Nanobody design against Thiomonas cytochrome c

Target, cytochrome c from Thiomonas: MTLLKSLSLTVAGVLFTVGMAQAAPSAAISAKFGVCFACHGVDGHAILPTYPNLAGQNKDYLVQTLREFRDGKRPNDVMGPMAKPLSNNDIDEVAMYFADIKPGKK

Starting nanobody, with residues numbered sequentially along the chain: QVQLQESGGGLVQPGGSLRLSCIASGRTDSIFLIGWFRQVPGKERTFVSGINFLVDITYYVNSVKGRFTISRDRAKNTVYLQMNSLKPEDTAVYYCAALLFDEPKFYWGQGTQVTVSS

Here is the predicted structure of the unmutated complex.
């Protein structure tokens, strides 16, 4: 987590070195989905090994899974309450965000 | 290993304000996120607002943006939810919950009732 704050500064400071690979999320994405990044990372690499990496997963799988969490069809004590406020448009948008990230070396 | 206690709920008229408090004790050094959730009878708990302890970034669902403000007092191990411009739709039991770095589960408080009279 401390590394994530430093990594954000590093991404900004890397605009001339390695930051060209991945841009920071837009202000609109951060405003809507910032809480997702607290666990899954802005780059889709989870902060703990028990949370899934989301970078590059299939969009349709992410949509299905988020709907199942929200609607109670896939019980989960963390993702259920977190997904509950998401509209179908929110789910499509955040799933596309993570699906479009290239998976890293994990 | 983390205990959370909410307070500050009550009955308020539409347009009124309440400030909820969530006092954390136990393994508070391991907390990376505290969130506020709400639950109406017969429905599941739903996320409302959160604060990231590592970077002090705050999060809000759209329905509360501009009306609710989450904050923390690190010296008191307390997180607040200032709720302004309350609506009947905000009536619920409000829970705080903590995520720790080493456990992928929420530790929940016992809840505090917020009632906005119609």

All structures and outcomes described here are computational predictions, not measurements.

1. V55L/F101Y is predicted to bind more weakly than the reference, meaning the best design so far, here the starting nanobody. Binder position 55 in CDR2 makes no lasting target contact as either valine or leucine. In CDR3, Tyr101 only grazes target Leu48, as Phe101 does. The contacts do not explain the loss, and both mutations are dropped.

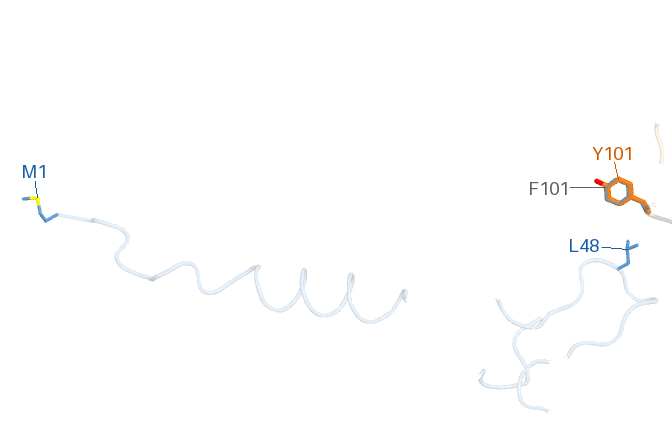
F101Y near target Met1 and Leu48, with the old side chain in gray, the new one in orange and target residues in blue. Here and below, any dashes link polar atoms that lie close in one sampled model; a bond that most other predictions lack is treated as absent in the text.

2. The L33Y/L54V/Y59R/L100F variant is modelled as a far worse binder than the reference, and it cannot be placed reliably on the target. Of the residues replaced, only Tyr59 in CDR2 has substantial contact, lying against target Gly34, Val35 and Ala38. A charged arginine may suit that nonpolar helical patch poorly, but this step cannot separate it from the other mutations. None is kept.

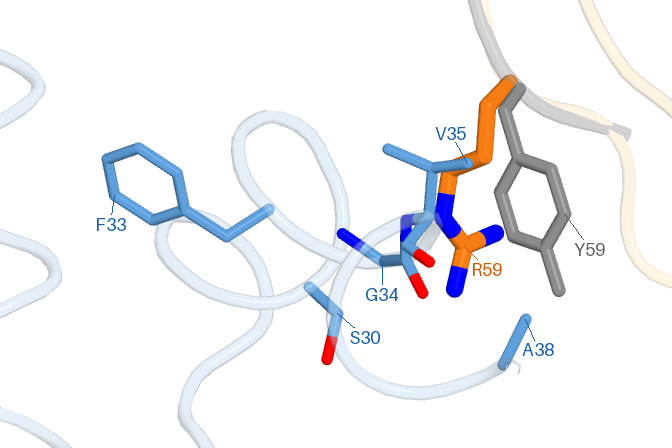
Y59R beside target Gly34, Val35 and Ala38, with the variant superimposed on the reference pose.

3. With L33V, the binder's predicted hold on the target loosens sharply, and the model finds no dependable binding position. Leu33 in CDR1 has no persistent target contact, so the effect is probably indirect: a shorter, beta-branched side chain may fail to support the loop. Leu33 stays.

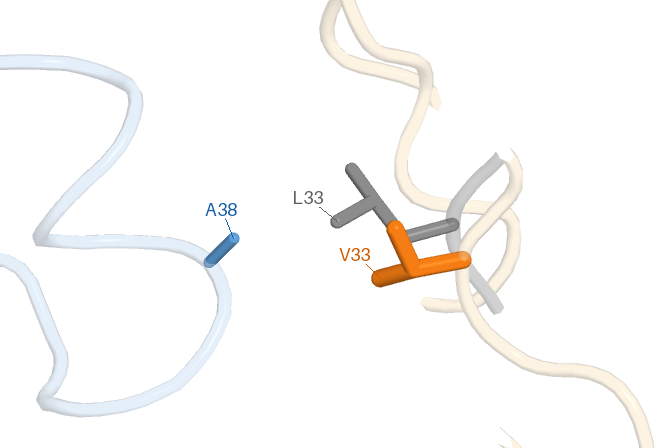
L33V near target Ala38.

4. When F32L is introduced, the modelled complex is about as tight as the reference. Phe32 in CDR1 rests against target Cys39 and Ile47, whereas leucine reaches only Ile47. Elsewhere, binder Pro104 loses target Thr50, and binder Phe106 gains a backbone hydrogen bond to target Asp77. These changes may offset each other, and the mutation is not adopted.

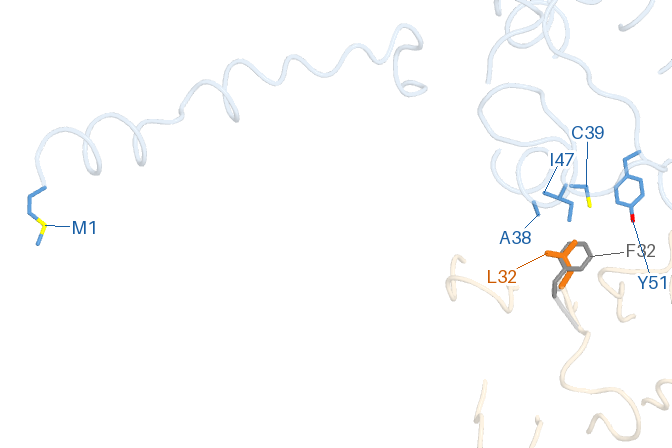
F32L among target Ala38, Cys39, Ile47 and Tyr51.

5. N52S/E103Q strengthens predicted binding. Ser52 in CDR2 gives up the light contact of Asn52 with target Ala38, while Gln103 in CDR3 brushes target Tyr51 just as the glutamate does. Binder Phe106 gains the backbone hydrogen bond to target Asp77, although that bond also appears in step 4 without a net benefit. Removing a negative charge may help, but neither mutation is tested alone. This variant becomes the reference.

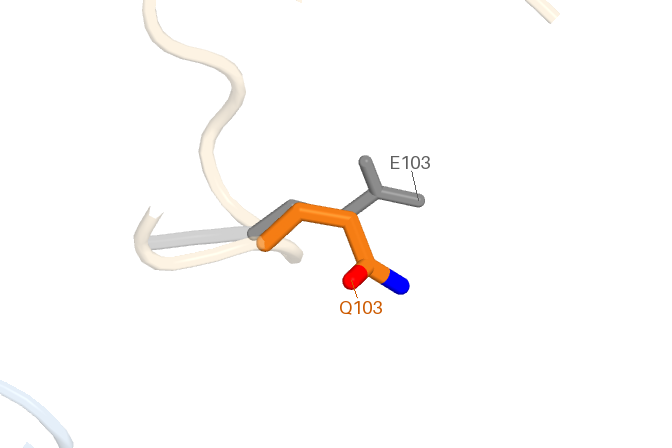
E103Q, with no target residue close enough to be drawn.

6. L100G and the reference are roughly equivalent in predicted binding. Leu100 in CDR3 only skims target Leu48; glycine is in marginal contact with Leu48 and Tyr51, and neighboring binder Leu99 settles against target Val78. The side chain at 100 seems to contribute little, and the reference is unchanged.

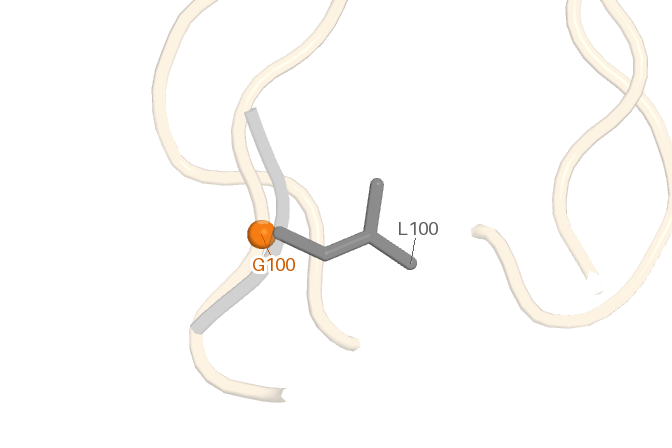
L100G, with no target residue within drawing range.

7. The Y59F/L99F variant is expected to be a much poorer binder than the reference, and its placement is uncertain. Tyr59 loses its hydroxyl over target Gly34, Val35 and Ala38. Leu99 in CDR3, which lightly meets target Cys39, Tyr51 and Val78, becomes a rigid ring that may not fit between them. Either could contribute, and both are discarded.

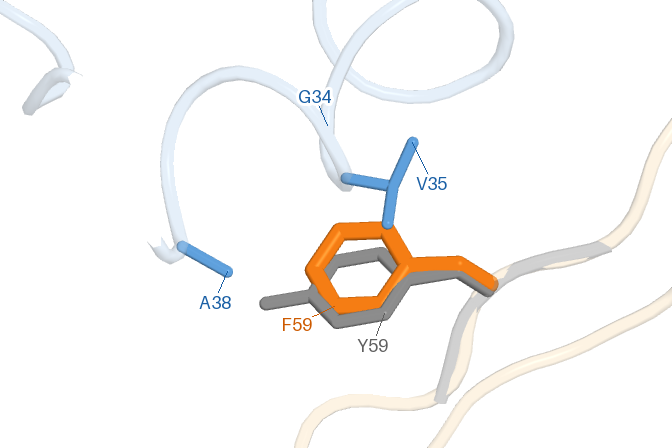
Y59F beside target Gly34, Val35 and Ala38, with the variant overlaid on the reference pose.

8. With L99W/F106M, the computed grip on the target is far looser, and the binder adopts a different pose. In the reference, Phe106 in CDR3 covers target Val78 and Met82, and its backbone bonds to Asp77. Met106 has none of this and only grazes target Ala38, where Trp99 now sits too. Added bulk at 99, loss of the ring at 106, or both may undo the original fit. Neither is kept.

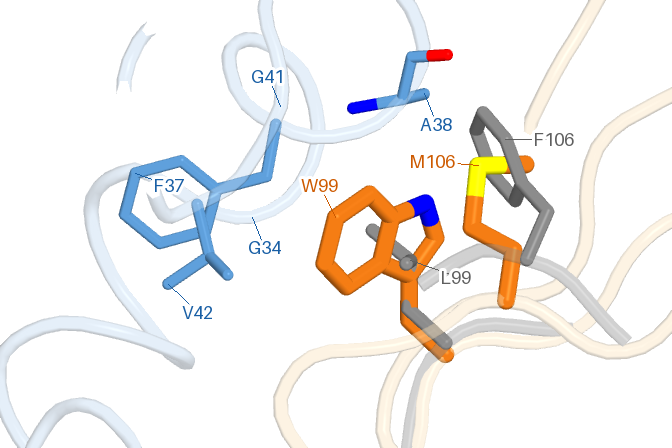
L99W/F106M near target Gly34, Phe37 and Ala38, with the reference binder superimposed on the new pose.

9. When D29S/F106L is introduced, the predicted complex is much weaker and the pose shifts. Position 29 in CDR1 stays clear of the target with either residue. Leu106 retains target Val78 but loses Met82 and the backbone bond to Asp77, and binder Pro104 comes off target Thr50. Leucine is probably too small to bridge the patch that phenylalanine covers, though D29S may also play a part. The reference stands.

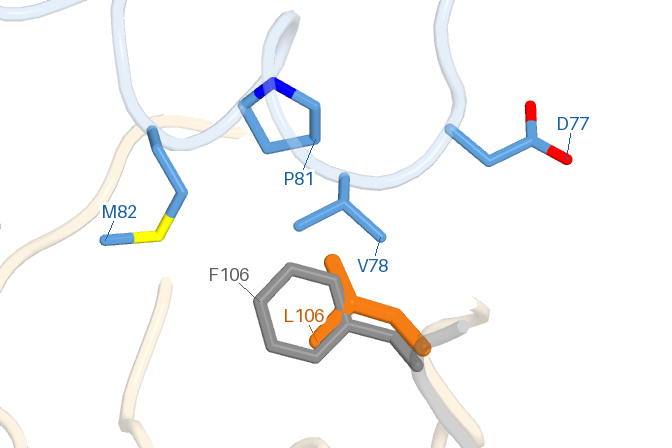
F106L beside target Asp77, Val78, Pro81 and Met82.

10. F32L/Y59V/L99G/F101I greatly weakens predicted binding and leaves no trustworthy pose. Every mutation shrinks a side chain, including Phe32, which in this reference spans target Cys39, Ile47, Leu48 and Tyr51, and Tyr59 on the helix around target Val35. F32L alone is tolerated in step 4, so the other mutations or the combined loss of nonpolar surface are likelier causes. All are dropped.

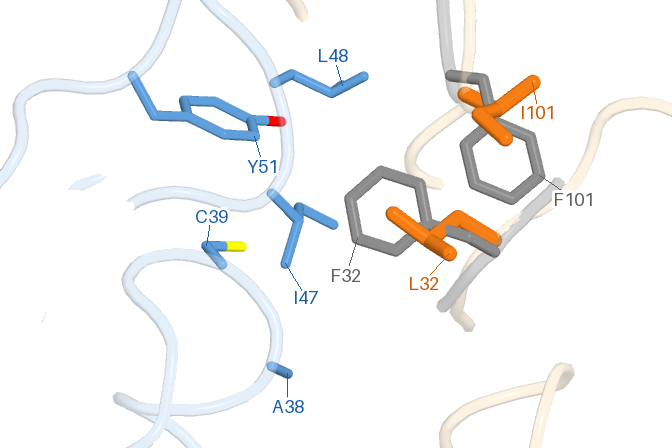
F32L and F101I near target Cys39, Ile47, Leu48 and Tyr51, with the variant laid over the reference pose.

11. Y59F on its own is weaker than the reference in the prediction. Phenylalanine meets the same target residues as tyrosine, Gly34, Val35 and Ala38, so the contacts do not show why the hydroxyl matters. The loss is smaller than in step 7, suggesting that L99F adds harm there. Tyr59 is retained.

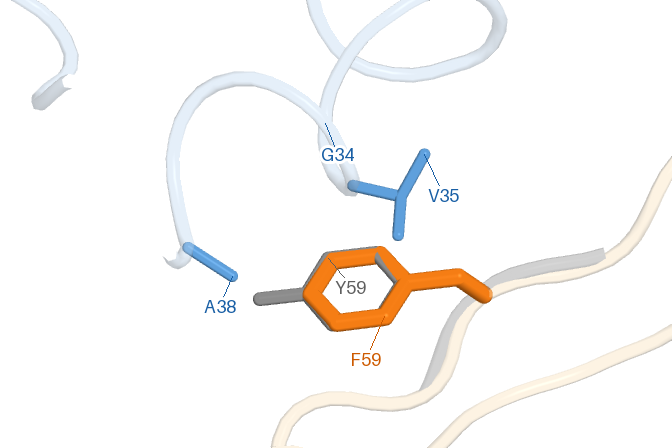
Y59F against target Gly34, Val35 and Ala38.

12. The F32H/L33F/V55L/F101D variant is predicted to be a better binder than the reference. His32 gives up target Cys39 and Ile47 but keeps Leu48 and Tyr51, and its polar ring forms a hydrogen bond to Tyr51. Phe33 lies against target Val35 and Ala38, where leucine only brushes Ala38. Leu55 just reaches target Phe37 and Ala38, and Asp101 sits more closely against target Leu48 than Phe101 does. Binder Leu54, Leu99 and Pro104 also gain contact with target Ile47, Val78 and Tyr51, respectively. The new bond and fuller nonpolar coverage plausibly explain the gain, but no single mutation can be credited. All four carry forward in the new reference.

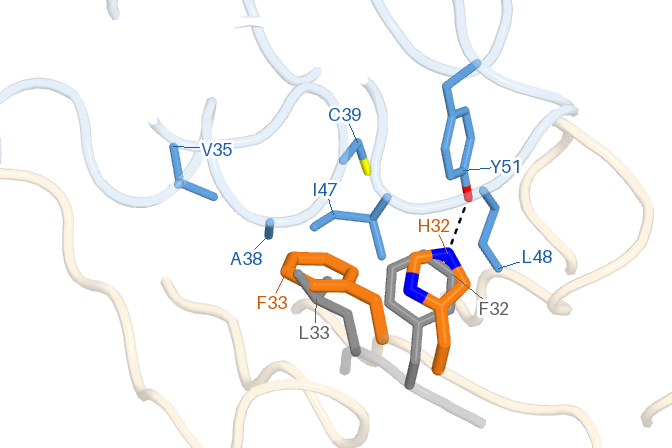
F32H/L33F among target Val35, Ala38, Cys39, Ile47, Leu48 and Tyr51.

13. With D101A/F106N, the modelled hold on the target slackens greatly, and the binder takes a different pose. Ala101 leaves target Leu48 and ends up loosely beside Ser30. Asn106 abandons target Asp77, Val78 and Met82 and hydrogen-bonds to the backbone of Ala38. A small polar amide is a poor match for valine and methionine, which fits steps 8 and 9, although each of these changes a second position too. Both mutations are rejected.

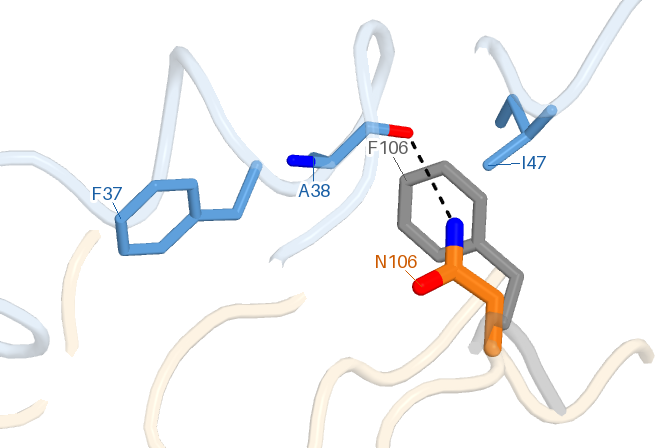
F106N near target Phe37, Ala38 and Ile47, with the reference binder overlaid on the new pose.

14. When I57A is introduced, the computed complex is tighter. Neither isoleucine nor alanine at this CDR2 position makes consistent contact with the target, so the contacts offer no explanation. The smaller side chain may let the loop settle more favorably. Ala57 joins the reference.

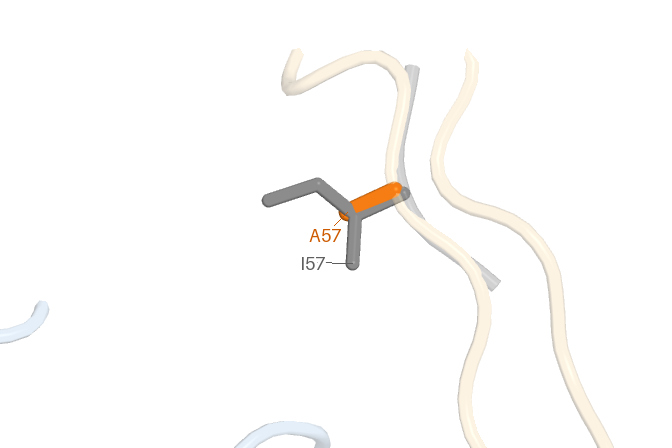
I57A, with no target residue near enough to be shown.

15. D29S/H32F/F53L/D101Y weakens predicted binding by a large margin. Position 29, and position 53 in CDR2, stay off the target before and after. Phe32 regains target Cys39 and Ile47 but cannot make the histidine's hydrogen bond to Tyr51, while Tyr101 rests on target Leu48 much as Asp101 does. The lost bond may matter more than the added contact, though the other mutations could also contribute. The reference is kept.

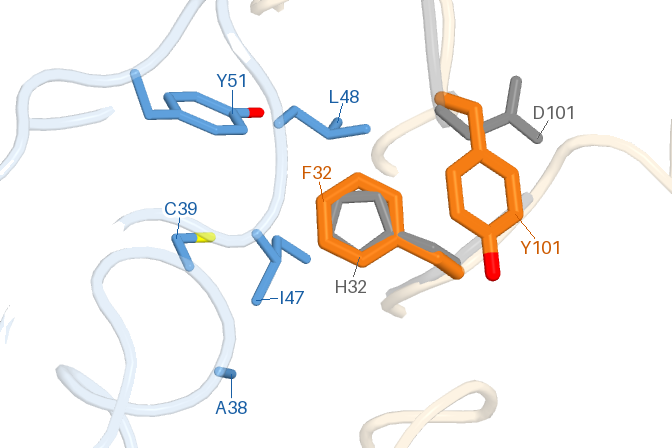
H32F and D101Y near target Cys39, Ile47, Leu48 and Tyr51.

16. Q103Y is about equal to the reference in predicted binding. Gln103 has only glancing contact with target Thr50 and Tyr51, and tyrosine makes no lasting contact at all. This side chain appears peripheral to the interface, and Gln103 stays.

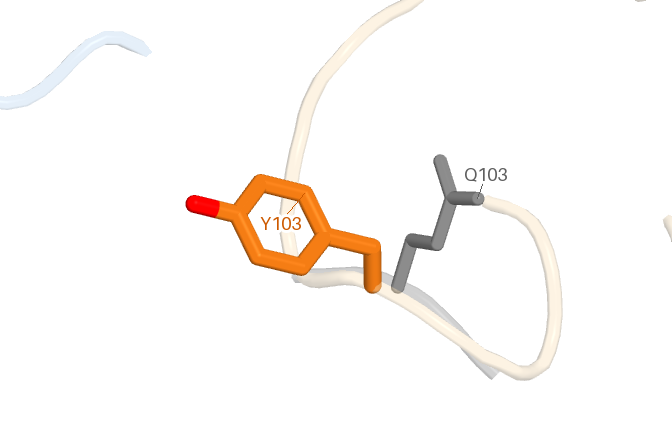
Q103Y, with no target residue close enough to appear.

17. The H32F/F33L/A57L/D101F variant is modelled as a worse binder than the reference. It reverses much of step 12 and puts bulk back at 57, still without target contact there. Phe32 touches target Cys39, Ile47 and Tyr51 but lacks the hydrogen bond, and Leu33 loses target Val35 and only skims Ala38. Phe101 keeps target Leu48. The result is consistent with His32 and Phe33 being useful, without isolating either, and nothing is carried forward.

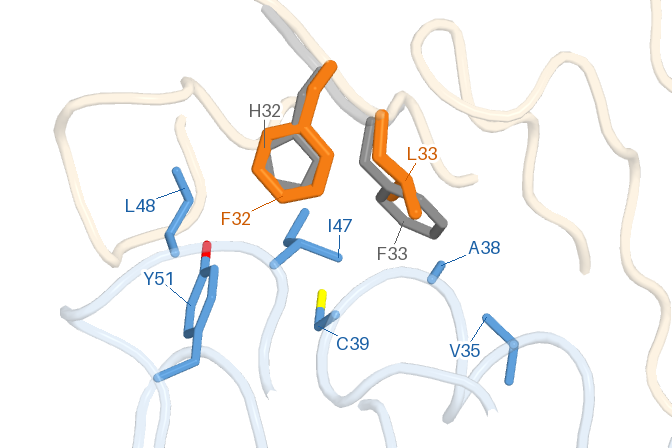
H32F/F33L among target Val35, Ala38, Cys39, Ile47, Leu48 and Tyr51.

18. With F33L/L54V/L55T/D101Y, the expected hold on the target loosens greatly. Leu33 only grazes target Val35 and Ala38, and Tyr101 only grazes Leu48. The shorter Val54 and Thr55 lose the light CDR2 contacts with target Ile47, Phe37 and Ala38. Binder His32 trades its hydrogen bond to target Tyr51 for one to the Ala38 backbone, and now meets Cys39. These losses probably add up, and the reference stands.

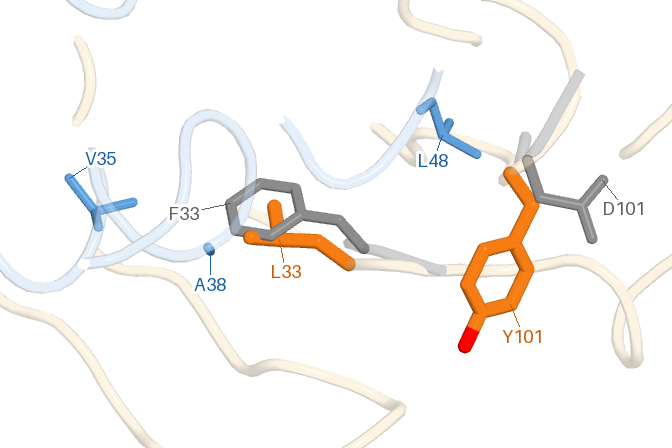
F33L and D101Y near target Val35, Ala38 and Leu48.

The best design overall comes from step 14 and carries F32H/L33F/N52S/V55L/I57A/F101D/E103Q. It is predicted to bind far better than the starting nanobody, with a confidently modelled interface.

Final sequence: QVQLQESGGGLVQPGGSLRLSCIASGRTDSIHFIGWFRQVPGKERTFVSGISFLLDATYYVNSVKGRFTISRDRAKNTVYLQMNSLKPEDTAVYYCAALLDDQPKFYWGQGTQVTVSS

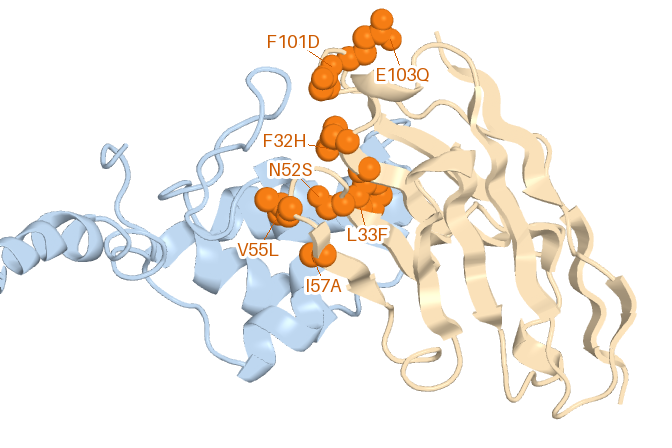
The whole final complex, with the target in pale blue, the binder in pale orange and side chains that differ from the start as orange spheres.

The predictions favor a binder that covers three mostly nonpolar areas of this target. On the helix bearing target Gly34, Val35 and Ala38, they favor tyrosine at binder position 59, hydroxyl included, and phenylalanine at 33. At the loop bearing target Leu48, Thr50 and Tyr51, they favor a polar ring at 32 that can hydrogen-bond to Tyr51, accompanied by Asp101 and Pro104. Over target Val78 and Met82, they favor phenylalanine at 106, with its backbone bonded to Asp77, and a medium-sized aliphatic residue, leucine, at 99.

The binder's framework supplies much of the remaining interface, though no step mutates it. Its Phe37, Phe47, Val61 and Trp108 together cover target Val35, Pro81, Met82 and Pro85, and its Glu44 forms a salt bridge with target Lys84, beside binder Thr46. Binder Phe47 and Lys65 hydrogen-bond to the backbone of target Pro81 and Ala31, respectively, and Trp108 to target Asp77.

Away from the main contacts, the models favor a small residue at binder position 57 and tolerate Gly100 and Tyr103. They argue against valine at 33 and phenylalanine at 59, each tested alone. On the less direct evidence of combined mutations, they also disfavor losing the ring at 106, aromatic bulk at 99 and tyrosine at 101.